# Designing an antibody Fv against a DUF493 domain-containing protein from Campylobacterales

Target sequence: MIDLSKETLALNYPCTWIYKLVCHHEKDIKEIVVDVLKTREHSVKESKTSSKGKYKSYSLELLVHNEDDRKELYKLLSDHEHIKMII

Starting Fv, numbered sequentially along each chain: VH: EVQLVESGGGVVQPGGSLRLSCVASGFTFSDADFNWVRQAPGKGLEWVAFVGRFPGVEYYAESVRGRFTISRDDSKNTVFLQMDSLRPEDTAIYYCAKLYFELDDDGLIIGLDHWGQGTLVTVSS VL: QSALTQPASVSGSPGQSITISCTGTTSDVRDFDDVSWYQQHPGKAPKAIIFDDSVRLSGISNRFSGSKFGNTASLTISGLQAEDEADYYCAAQPKFPKWLFGGGTKVTVL

This is the structural model for those sequences.
């Protein structure tokens, strides 16, 4: 049986990557993104808002340069005060 | 049917090492995130470590940071917990638990939806 | 001490309703986010019963219900039965991916 998880993890860098973010409400996503990405080029789209307004989800798309870059960005985003999790 | 089966527990002296395994089945392993949760004899539950589906995503409780290493091998559908510099207070049943999450109109639903049977680690002289 | 406080034990007679409390001790409301409840029979692994304060998992009896008001989450078991005798843990996730568990409540059916 072929394990597709290995193929998913073997990326050709640099590449466009999408982080699906679940964020706590009331903080502007632009402020969160600037805090983490500084001046890096990116695009952000709102995907879903919970009916109770507790969370919003976004797709953050940007060029990642190598595996260490992708991993470090994940940690910076995940550790951000206003980001609940990355899905 | 989702199953998580832990193994690798045993008796070890203080300062020793053990490697726990959690073999998963019944779902797409590469899409899932995993936790180790332990329970000392007669005590409650304590979160130990987390490994996410993306490489480099590991988090640890302060009580085990620097001594324990969580990892995963997606080709074997297995989560590992390498435990070094073991102490008597690490004595516990260690459970592997799968993260569940769903974002819907009512909010975020998140929790540990499936647990293995646990494997006993005893650290004693 | 755990930051989630549960009573050590709660008891009831068959057919009665009981409530198990789970109280967060900090003023930061996010420290008490995403409450879930787990049932553990003696010698067995924990079993998830409720996520998101009140959402029952598939296969869980509707005798189990959850609620949250302020910094206190509650698990109510109605129509108490002998099989409900177990330990019950609340859990919260102040900062993903870390989980904080309550100390557990032993339910005894008299």
């Amino acid at each position: 049986m072929i394990d597709l998880s290995k193929e998913t993890l073997a990326l050709n860098y640099p590449c466009t990557w999408i982080y699906k973010l679940v964020c706590h409400h009331e903080k502007d996503i632009k402020e969160i993104v600037v805090d983490v990405l500084k001046t890096r080029e990116h695009s952000v789209k709102e995907s879903k808002t919970s009916s109770k307004g507790k969370y919003k989800s976004y797709s953050l798309e940007l060029l990642v340069h190598n595996e260490d870059d992708r991993k470090e960005l994940y940690k910076l985003l995940s550790d951000h005060e206003h980001i609940k999790m990355i899905i | 049917e989702v199953q998580l089966v832990e193994s690798g527990g045993g008796v070890v002296q203080p300062g020793g090492s053990l490697r726990l395994s959690c073999v998963a089945s019944g779902f797409t392993f590469s899409d899932a995130d995993f936790n180790w949760v332990r329970q000392a004899p007669g005590k409650g539950l304590e979160w130990v470590a987390f490994v996410g589906r993306f490489p480099g995503v590991e988090y640890y409780a302060e009580s085990v940071r620097g001594r324990f290493t969580i990892s995963r091998d997606d080709s074997k559908n297995t989560v590992f917990l390498q435990m070094d510099s073991l102490r008597p207070e690490d004595t516990a049943i260690y459970y592997c638990a799968k993260l569940y999450f769903e974002l819907d109109d009512d909010g975020l639903i998140i929790g540990l939806d499936h647990w293995g049977q646990g494997t006993l680690v005893t650290v004693s002289s | 001490q755990s930051a989630l406080t549960q009573p050590a034990s709660v008891s009831g007679s068959p057919g009665q309703s009981i409530t198990i409390s789970c109280t967060g001790t900090t003023s930061d409301v996010r420290d008490f986010d995403d409450v879930s409840w787990y049932q553990q029979h003696p010698g067995k692994a924990p079993k998830a019963i409720i996520f998101d304060d009140s959402v029952r998992l598939s296969g869980i009896s509707n005798r189990f219900s959850g609620s949250k008001f302020g910094n206190t989450a509650s698990l109510t078991i109605s129509g108490l039965q002998a099989e409900d005798e177990a330990d019950y843990y609340c859990a919260a996730q102040p900062k993903f991916p870390k989980w904080l568990f309550g100390g557990g409540t032993k339910v005894t059916v008299l």

Every structure and outcome here is a model's prediction, and none has been checked by experiment.

## Candidate 1

Problem: The starting Fv is the first template, the leading design against which a candidate is judged. Would you expect heavy-chain P to G at position 55 and D to E at 105, with light-chain F to W at 96, to help it engage the target?

Solution: No, predicted engagement seems unaffected, so the template stays. G55 trades contact with target L9 for a backbone hydrogen bond to K71. E105 shifts its backbone pairing from target S51 to K52, and W96 still rests on target M85. Gains and losses may simply cancel.

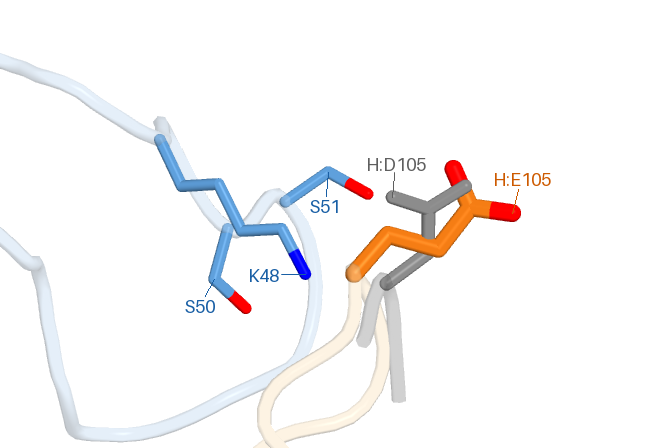
Heavy-chain D to E at position 105 near target K48, S50 and S51, with the old side chain gray, the new one orange and the target blue. Each close-up shows one of several predicted models, with close polar atoms joined by dashes; the text follows the consensus of the predictions, so the two can differ.

## Candidate 2

Problem: Can heavy-chain P to I at position 55 and light-chain F to W at 96 be regarded as beneficial?

Solution: No, the pair is predicted to be detrimental and is dropped. W96 spreads from target M85 onto Y74, S78 and K84, while I55 leaves target L9 and bonds to R70 through its backbone. However, light-chain K95 loses hydrogen bonds to the target backbone at S78 and I83, which may outweigh the wider packing.

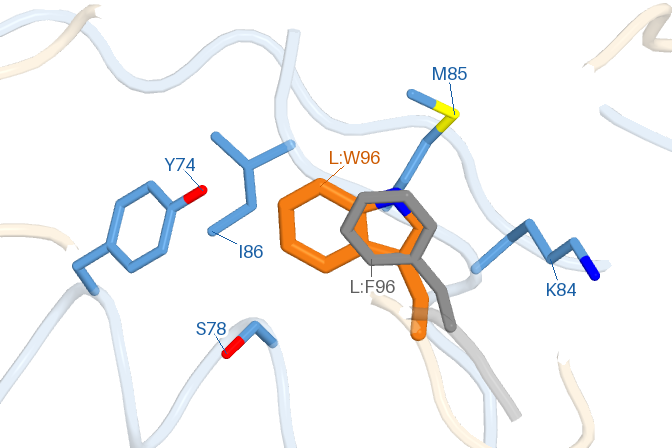
Light-chain F to W at position 96 among target Y74, S78, K84 and M85.

## Candidate 3

Problem: What verdict would you give heavy-chain R to I at position 53, P to M at 55 and E to D at 58?

Solution: Unfavourable; predicted binding goes down, and the template stays. These CDR-H2 positions give up contacts with target I87, L9 and K75, respectively. In return, M55 merely grazes target E67 and K71, so the loop probably loses grip.

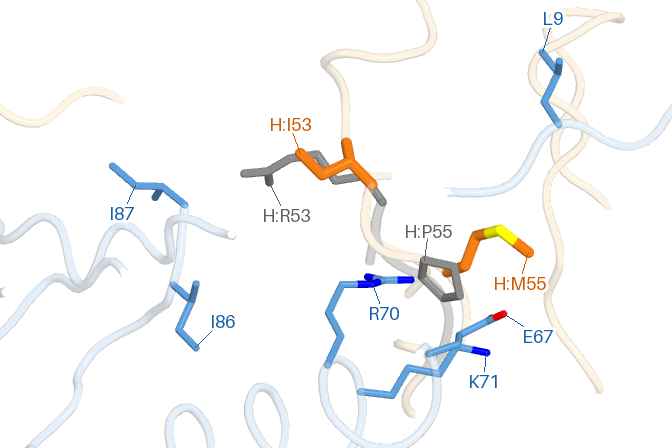
Heavy-chain P to M at position 55 and R to I at 53, with target L9, E67, K71 and I87.

## Candidate 4

Problem: Is binding impaired by heavy-chain L to S at position 108 and light-chain F to L at 96?

Solution: Yes, predicted binding is severely impaired, and both are discarded. In the template, both residues touch target M85, and L108 also meets Y55 and K84. Smaller side chains plausibly leave this patch poorly covered, but the modelled complex is too uncertain to show new contacts.

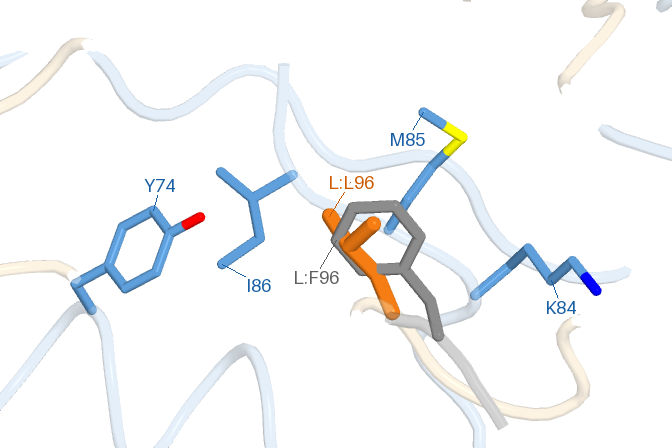
Light-chain F to L at position 96, with target Y74, K84 and M85.

## Candidate 5

Problem: Would you expect heavy-chain F to M at position 34 and light-chain D to E at 34 to help engagement?

Solution: Yes, they should help, according to the prediction, and this becomes the template. Light-chain E34 keeps the salt bridge to target K84 and hydrogen bond to Y55, adding a bridge to K54 and packing against Y55. Its extra methylene plausibly supplies the reach. Heavy-chain position 34 makes no lasting target contact either way, though it could contribute indirectly.

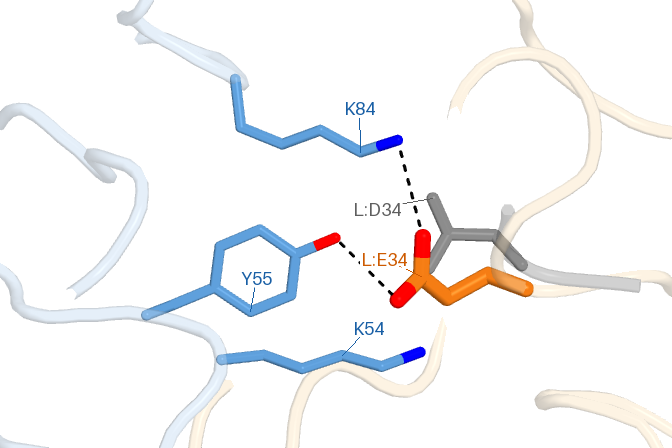
Light-chain D to E at position 34 beside target K54, Y55 and K84.

## Candidate 6

Problem: Can heavy-chain F to T at position 54 and L to F at 108, with light-chain R to F at 30, be regarded as beneficial?

Solution: No, they are detrimental in the model and are dropped. F108 adds target V22 to its contacts, but the small T54 only brushes target W17, where the ring used to rest, and F30 lets go of target H24. Those losses may dominate.

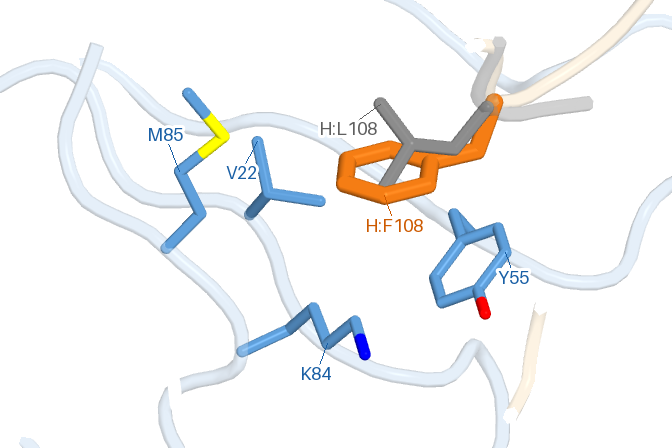
Heavy-chain L to F at position 108 among target V22, Y55, K84 and M85.

## Candidate 7

Problem: What verdict would you give heavy-chain P to E at position 55 and Y to F at 59?

Solution: Neutral; predicted binding is flat, and the template stays. E55 retains a backbone hydrogen bond to target R70. Without a hydroxyl, F59 loses the bond to target S78 but still lies against Y74 and K75. Either that bond matters little, or new packing of heavy-chain V57 against target K71 and K75 compensates.

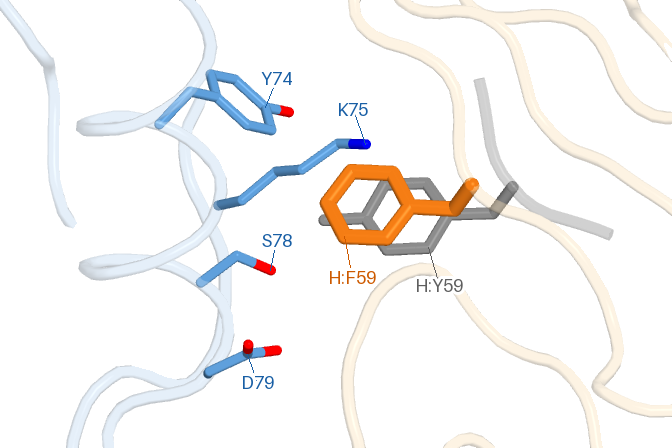
Heavy-chain Y to F at position 59 beside target Y74, K75 and S78.

## Candidate 8

Problem: Is binding impaired by heavy-chain D to E at position 105 and D to S at 106, with light-chain F to W at 96?

Solution: Not at all; predicted binding is enhanced, and all three enter the template. W96 keeps target M85 and hydrogen-bonds to Y74, which phenylalanine's ring cannot do. Light-chain R30 gains a salt bridge to target E26. E105 loses its backbone bond to target S51, and S106 has no stable contact. Since W96 and E105 also appear in neutral candidate 1, their value seems to depend on context.

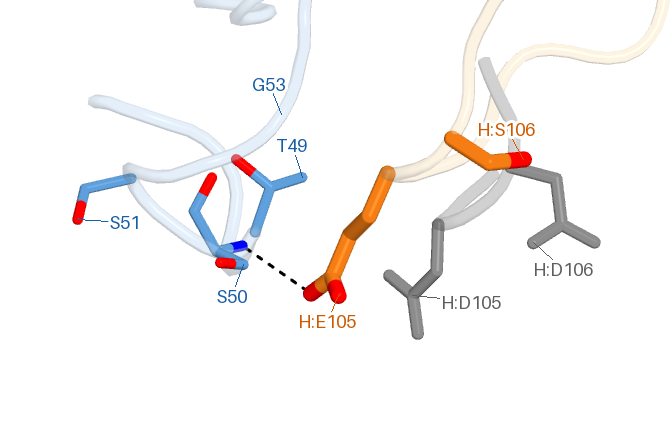
Heavy-chain D to E at position 105 and D to S at 106 near target T49, S50, S51 and G53.

## Candidate 9

Problem: Would you expect heavy-chain F to Y at position 54, E to F at 58 and L to E at 108 to help engagement?

Solution: No, they are predicted to hinder it greatly and are discarded. E108 leaves target M85 and hydrogen-bonds along the target loop from S50 to K54. Y54 loses target W17, and F58 loses the backbone bond to target K75. The new polar contacts apparently cannot replace what is lost, including hydrophobic cover for M85.

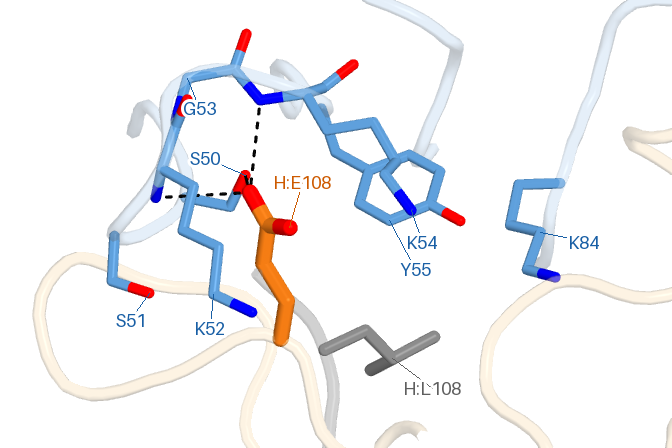
Heavy-chain L to E at position 108 beside target S50, K52, G53, K54 and Y55.

## Candidate 10

Problem: Can heavy-chain E to R at position 105 and L to V at 108, with light-chain R to Y at 30, be regarded as beneficial?

Solution: No, they are strongly detrimental in the prediction, and the template stays. R105 gains backbone bonds to target S51 and K52, and V108 retains target Y55 and M85. Y30 replaces the salt bridge to target E26 with a hydrogen bond, while heavy-chain L103 loses target V22. These changes do not clearly explain so large a fall.

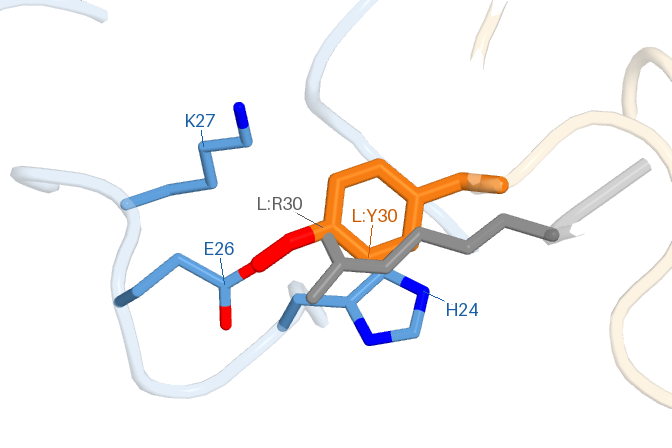
Light-chain R to Y at position 30 beside target H24, E26 and K27.

## Candidate 11

Problem: What verdict would you give heavy-chain L to I at position 103 and E to D at 105, with light-chain E to D at 34?

Solution: Unfavourable; predicted binding drops sharply, and none is kept. I103 leaves target Y55 for K48 and I87 while retaining V22, and D105 remains peripheral. D34 keeps the glutamate's partners, but neighbouring light-chain D33 loses its salt bridge to target K54. The shorter acid may fit less well, though the contacts leave the cause uncertain.

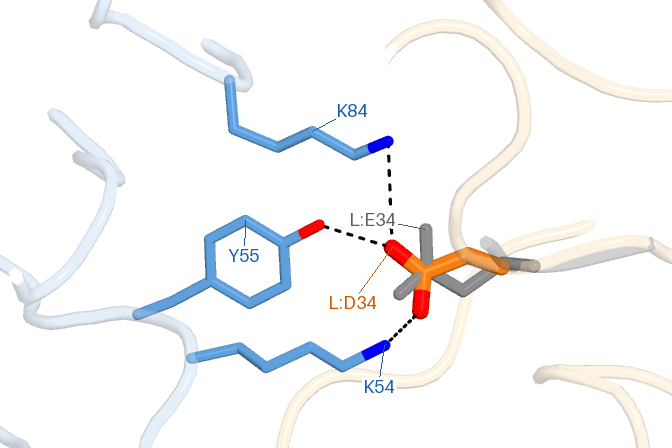
Light-chain E to D at position 34 with target K54, Y55 and K84.

## Candidate 12

Problem: Is binding impaired by heavy-chain F to V at position 101 and E to S at 105, with light-chain R to N at 30?

Solution: Yes, modelled binding is impaired, so the template stays. The smaller V101 holds target M85 but misses I87. N30, short and uncharged, loses both target H24 and the salt bridge to E26. Position 105 makes only glancing contact either way, so the other substitutions are likelier causes.

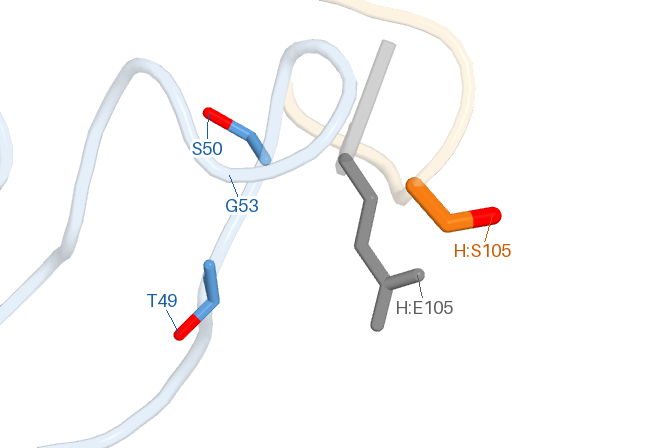
Heavy-chain E to S at position 105 near target T49, S50 and G53.

## Candidate 13

Problem: Would you expect heavy-chain P to I at position 55 and L to F at 103 to help engagement?

Solution: No, they should hinder it, the model suggests, and they are dropped. F103 adds target K48 and S57 to V22 and Y55, but I55 loses the backbone bond to target R70 and only skims the helix. Heavy-chain Y59 and light-chain W96 lose interactions with target Y74, perhaps because the Fv sits differently.

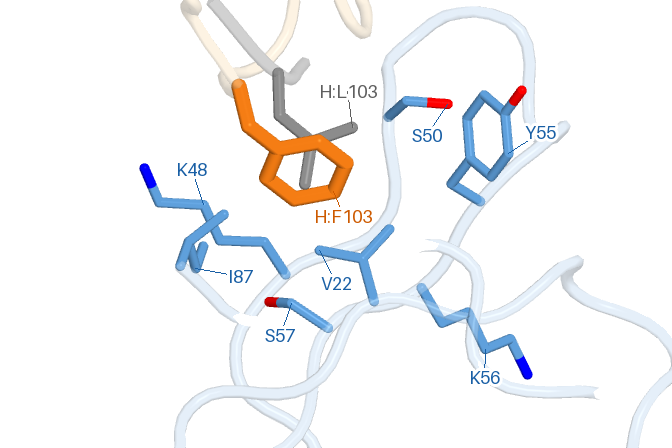
Heavy-chain L to F at position 103 among target V22, K48, Y55 and S57.

## Candidate 14

Problem: Can heavy-chain G to A at position 52, P to I at 55 and L to E at 99 be regarded as beneficial?

Solution: Yes, they are predicted to be beneficial and form the new template. A52's added methyl meets target Y74. I55 exchanges a backbone bond for packing against target R70, K71 and Y74, whose ring and long hydrocarbon stems suit nonpolar partners. E99 remains out of contact. Because I55 also features in unfavourable candidates 2 and 13, its companions probably matter.

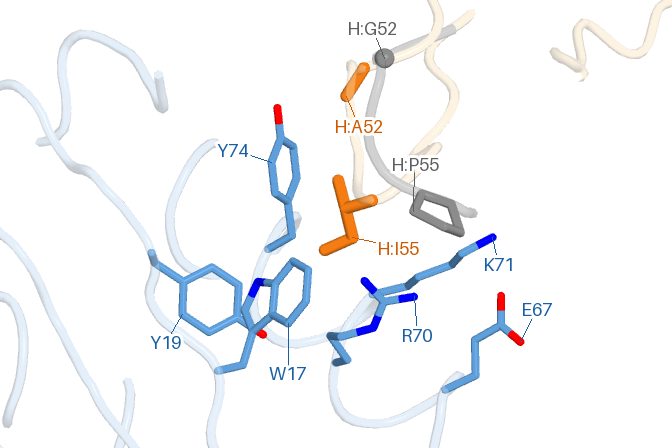
Heavy-chain P to I at position 55 and G to A at 52 near target R70, K71 and Y74.

## Candidate 15

Problem: What verdict would you give heavy-chain S to D at position 106 and light-chain E to D at 34?

Solution: Unfavourable; computed binding falls steeply, and the template stays. D34 retains its bonds to target K84 and Y55 but loses the K54 salt bridge and the packing against Y55. D106 loses a backbone bond to target S51. With candidates 5 and 11, this suggests a preference for glutamate at light-chain 34, although it is never changed alone.

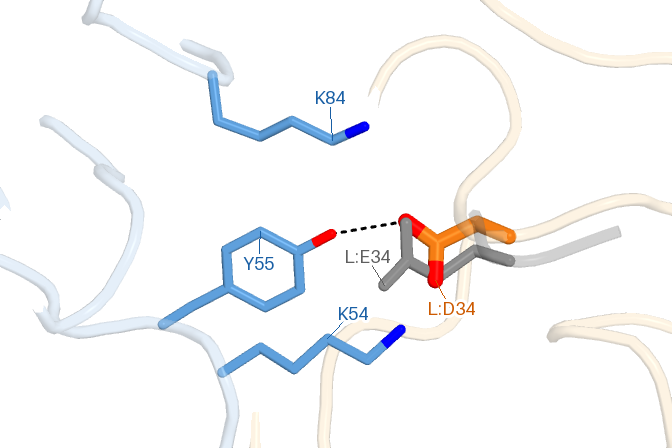
Light-chain E to D at position 34 facing target K54, Y55 and K84.

## Candidate 16

Problem: Is binding impaired by heavy-chain D to N at position 33 and I to R at 109?

Solution: Not at all; it is predicted to be enhanced, and both join the template. Neither position holds a target contact before or after. Heavy-chain Y59 gains a hydrogen bond to target D79 while some other contacts fade. The contacts do not explain the gain, which might come from loop shape or charge.

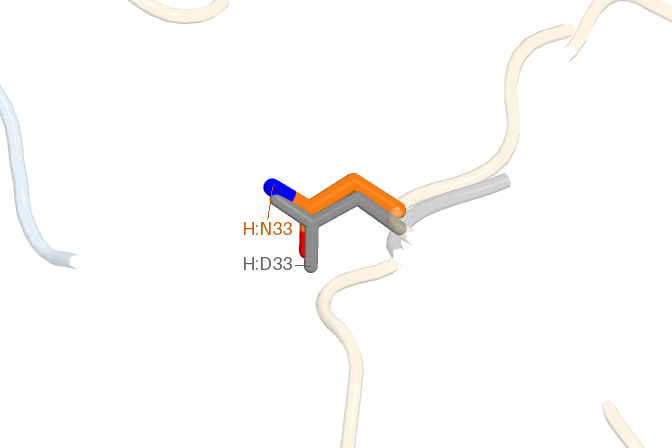
Heavy-chain D to N at position 33, with no target residue near enough to draw.

## Candidate 17

Problem: Would you expect heavy-chain R to K at position 53, F to L at 101 and I to L at 110 to help engagement?

Solution: No, predicted engagement seems unaffected, so the template stays. L101 preserves packing against target M85 and I87, suggesting that an aromatic ring is optional there. K53, like the arginine, only grazes target I87, and L110 loosens contact with target M85 at no apparent net cost.

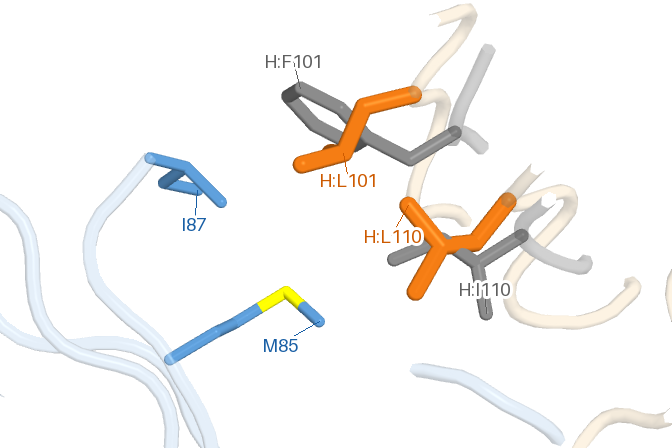
Heavy-chain F to L at position 101 and I to L at 110 beside target M85 and I87.

## The final design and what the target wants

Candidate 16 is the best design overall, predicted to bind far better than the starting Fv, with a confidently modelled interface. It carries the substitutions from candidates 5, 8, 14 and 16.

Final sequence: VH: EVQLVESGGGVVQPGGSLRLSCVASGFTFSDANMNWVRQAPGKGLEWVAFVARFIGVEYYAESVRGRFTISRDDSKNTVFLQMDSLRPEDTAIYYCAKEYFELDESGLRIGLDHWGQGTLVTVSS VL: QSALTQPASVSGSPGQSITISCTGTTSDVRDFDEVSWYQQHPGKAPKAIIFDDSVRLSGISNRFSGSKFGNTASLTISGLQAEDEADYYCAAQPKWPKWLFGGGTKVTVL

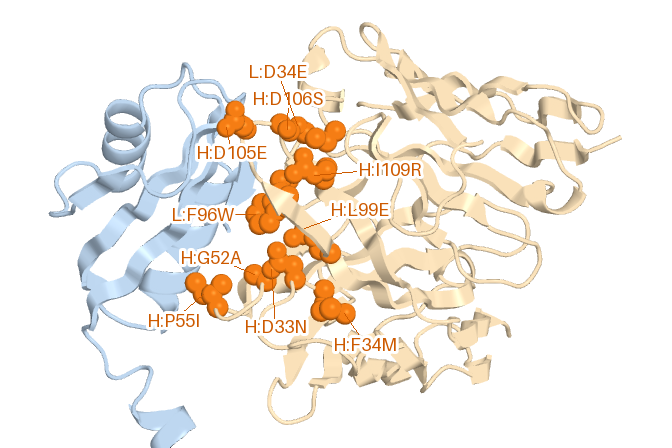
The final complex, with the target pale blue, the binder pale orange and side chains that differ from the start as orange spheres.

The predictions favour hydrophobic cover for target M85 and its neighbours, supplied by heavy-chain F101, L108 and I110 and light-chain W96, with heavy-chain L103 against target V22 and Y55. Leucine appears tolerated at heavy-chain 101, whereas every candidate replacing L103 or L108 fares worse.

On the target helix from R70 to D79, they favour nonpolar packing by heavy-chain A52, I55 and V57, an aromatic ring at heavy-chain 59, and light-chain K95 bonding to the target backbone at the helix end. Charges should complement the target: light-chain D33 for target K54, the longer light-chain E34 for target K54 and K84, and light-chain R30 for target E26.

The models argue against polar residues at heavy-chain 108, shortening light-chain E34, replacing light-chain R30, and gaining peripheral hydrogen bonds at the expense of central packing. Since substitutions are always tried in groups, each of these preferences remains an inference.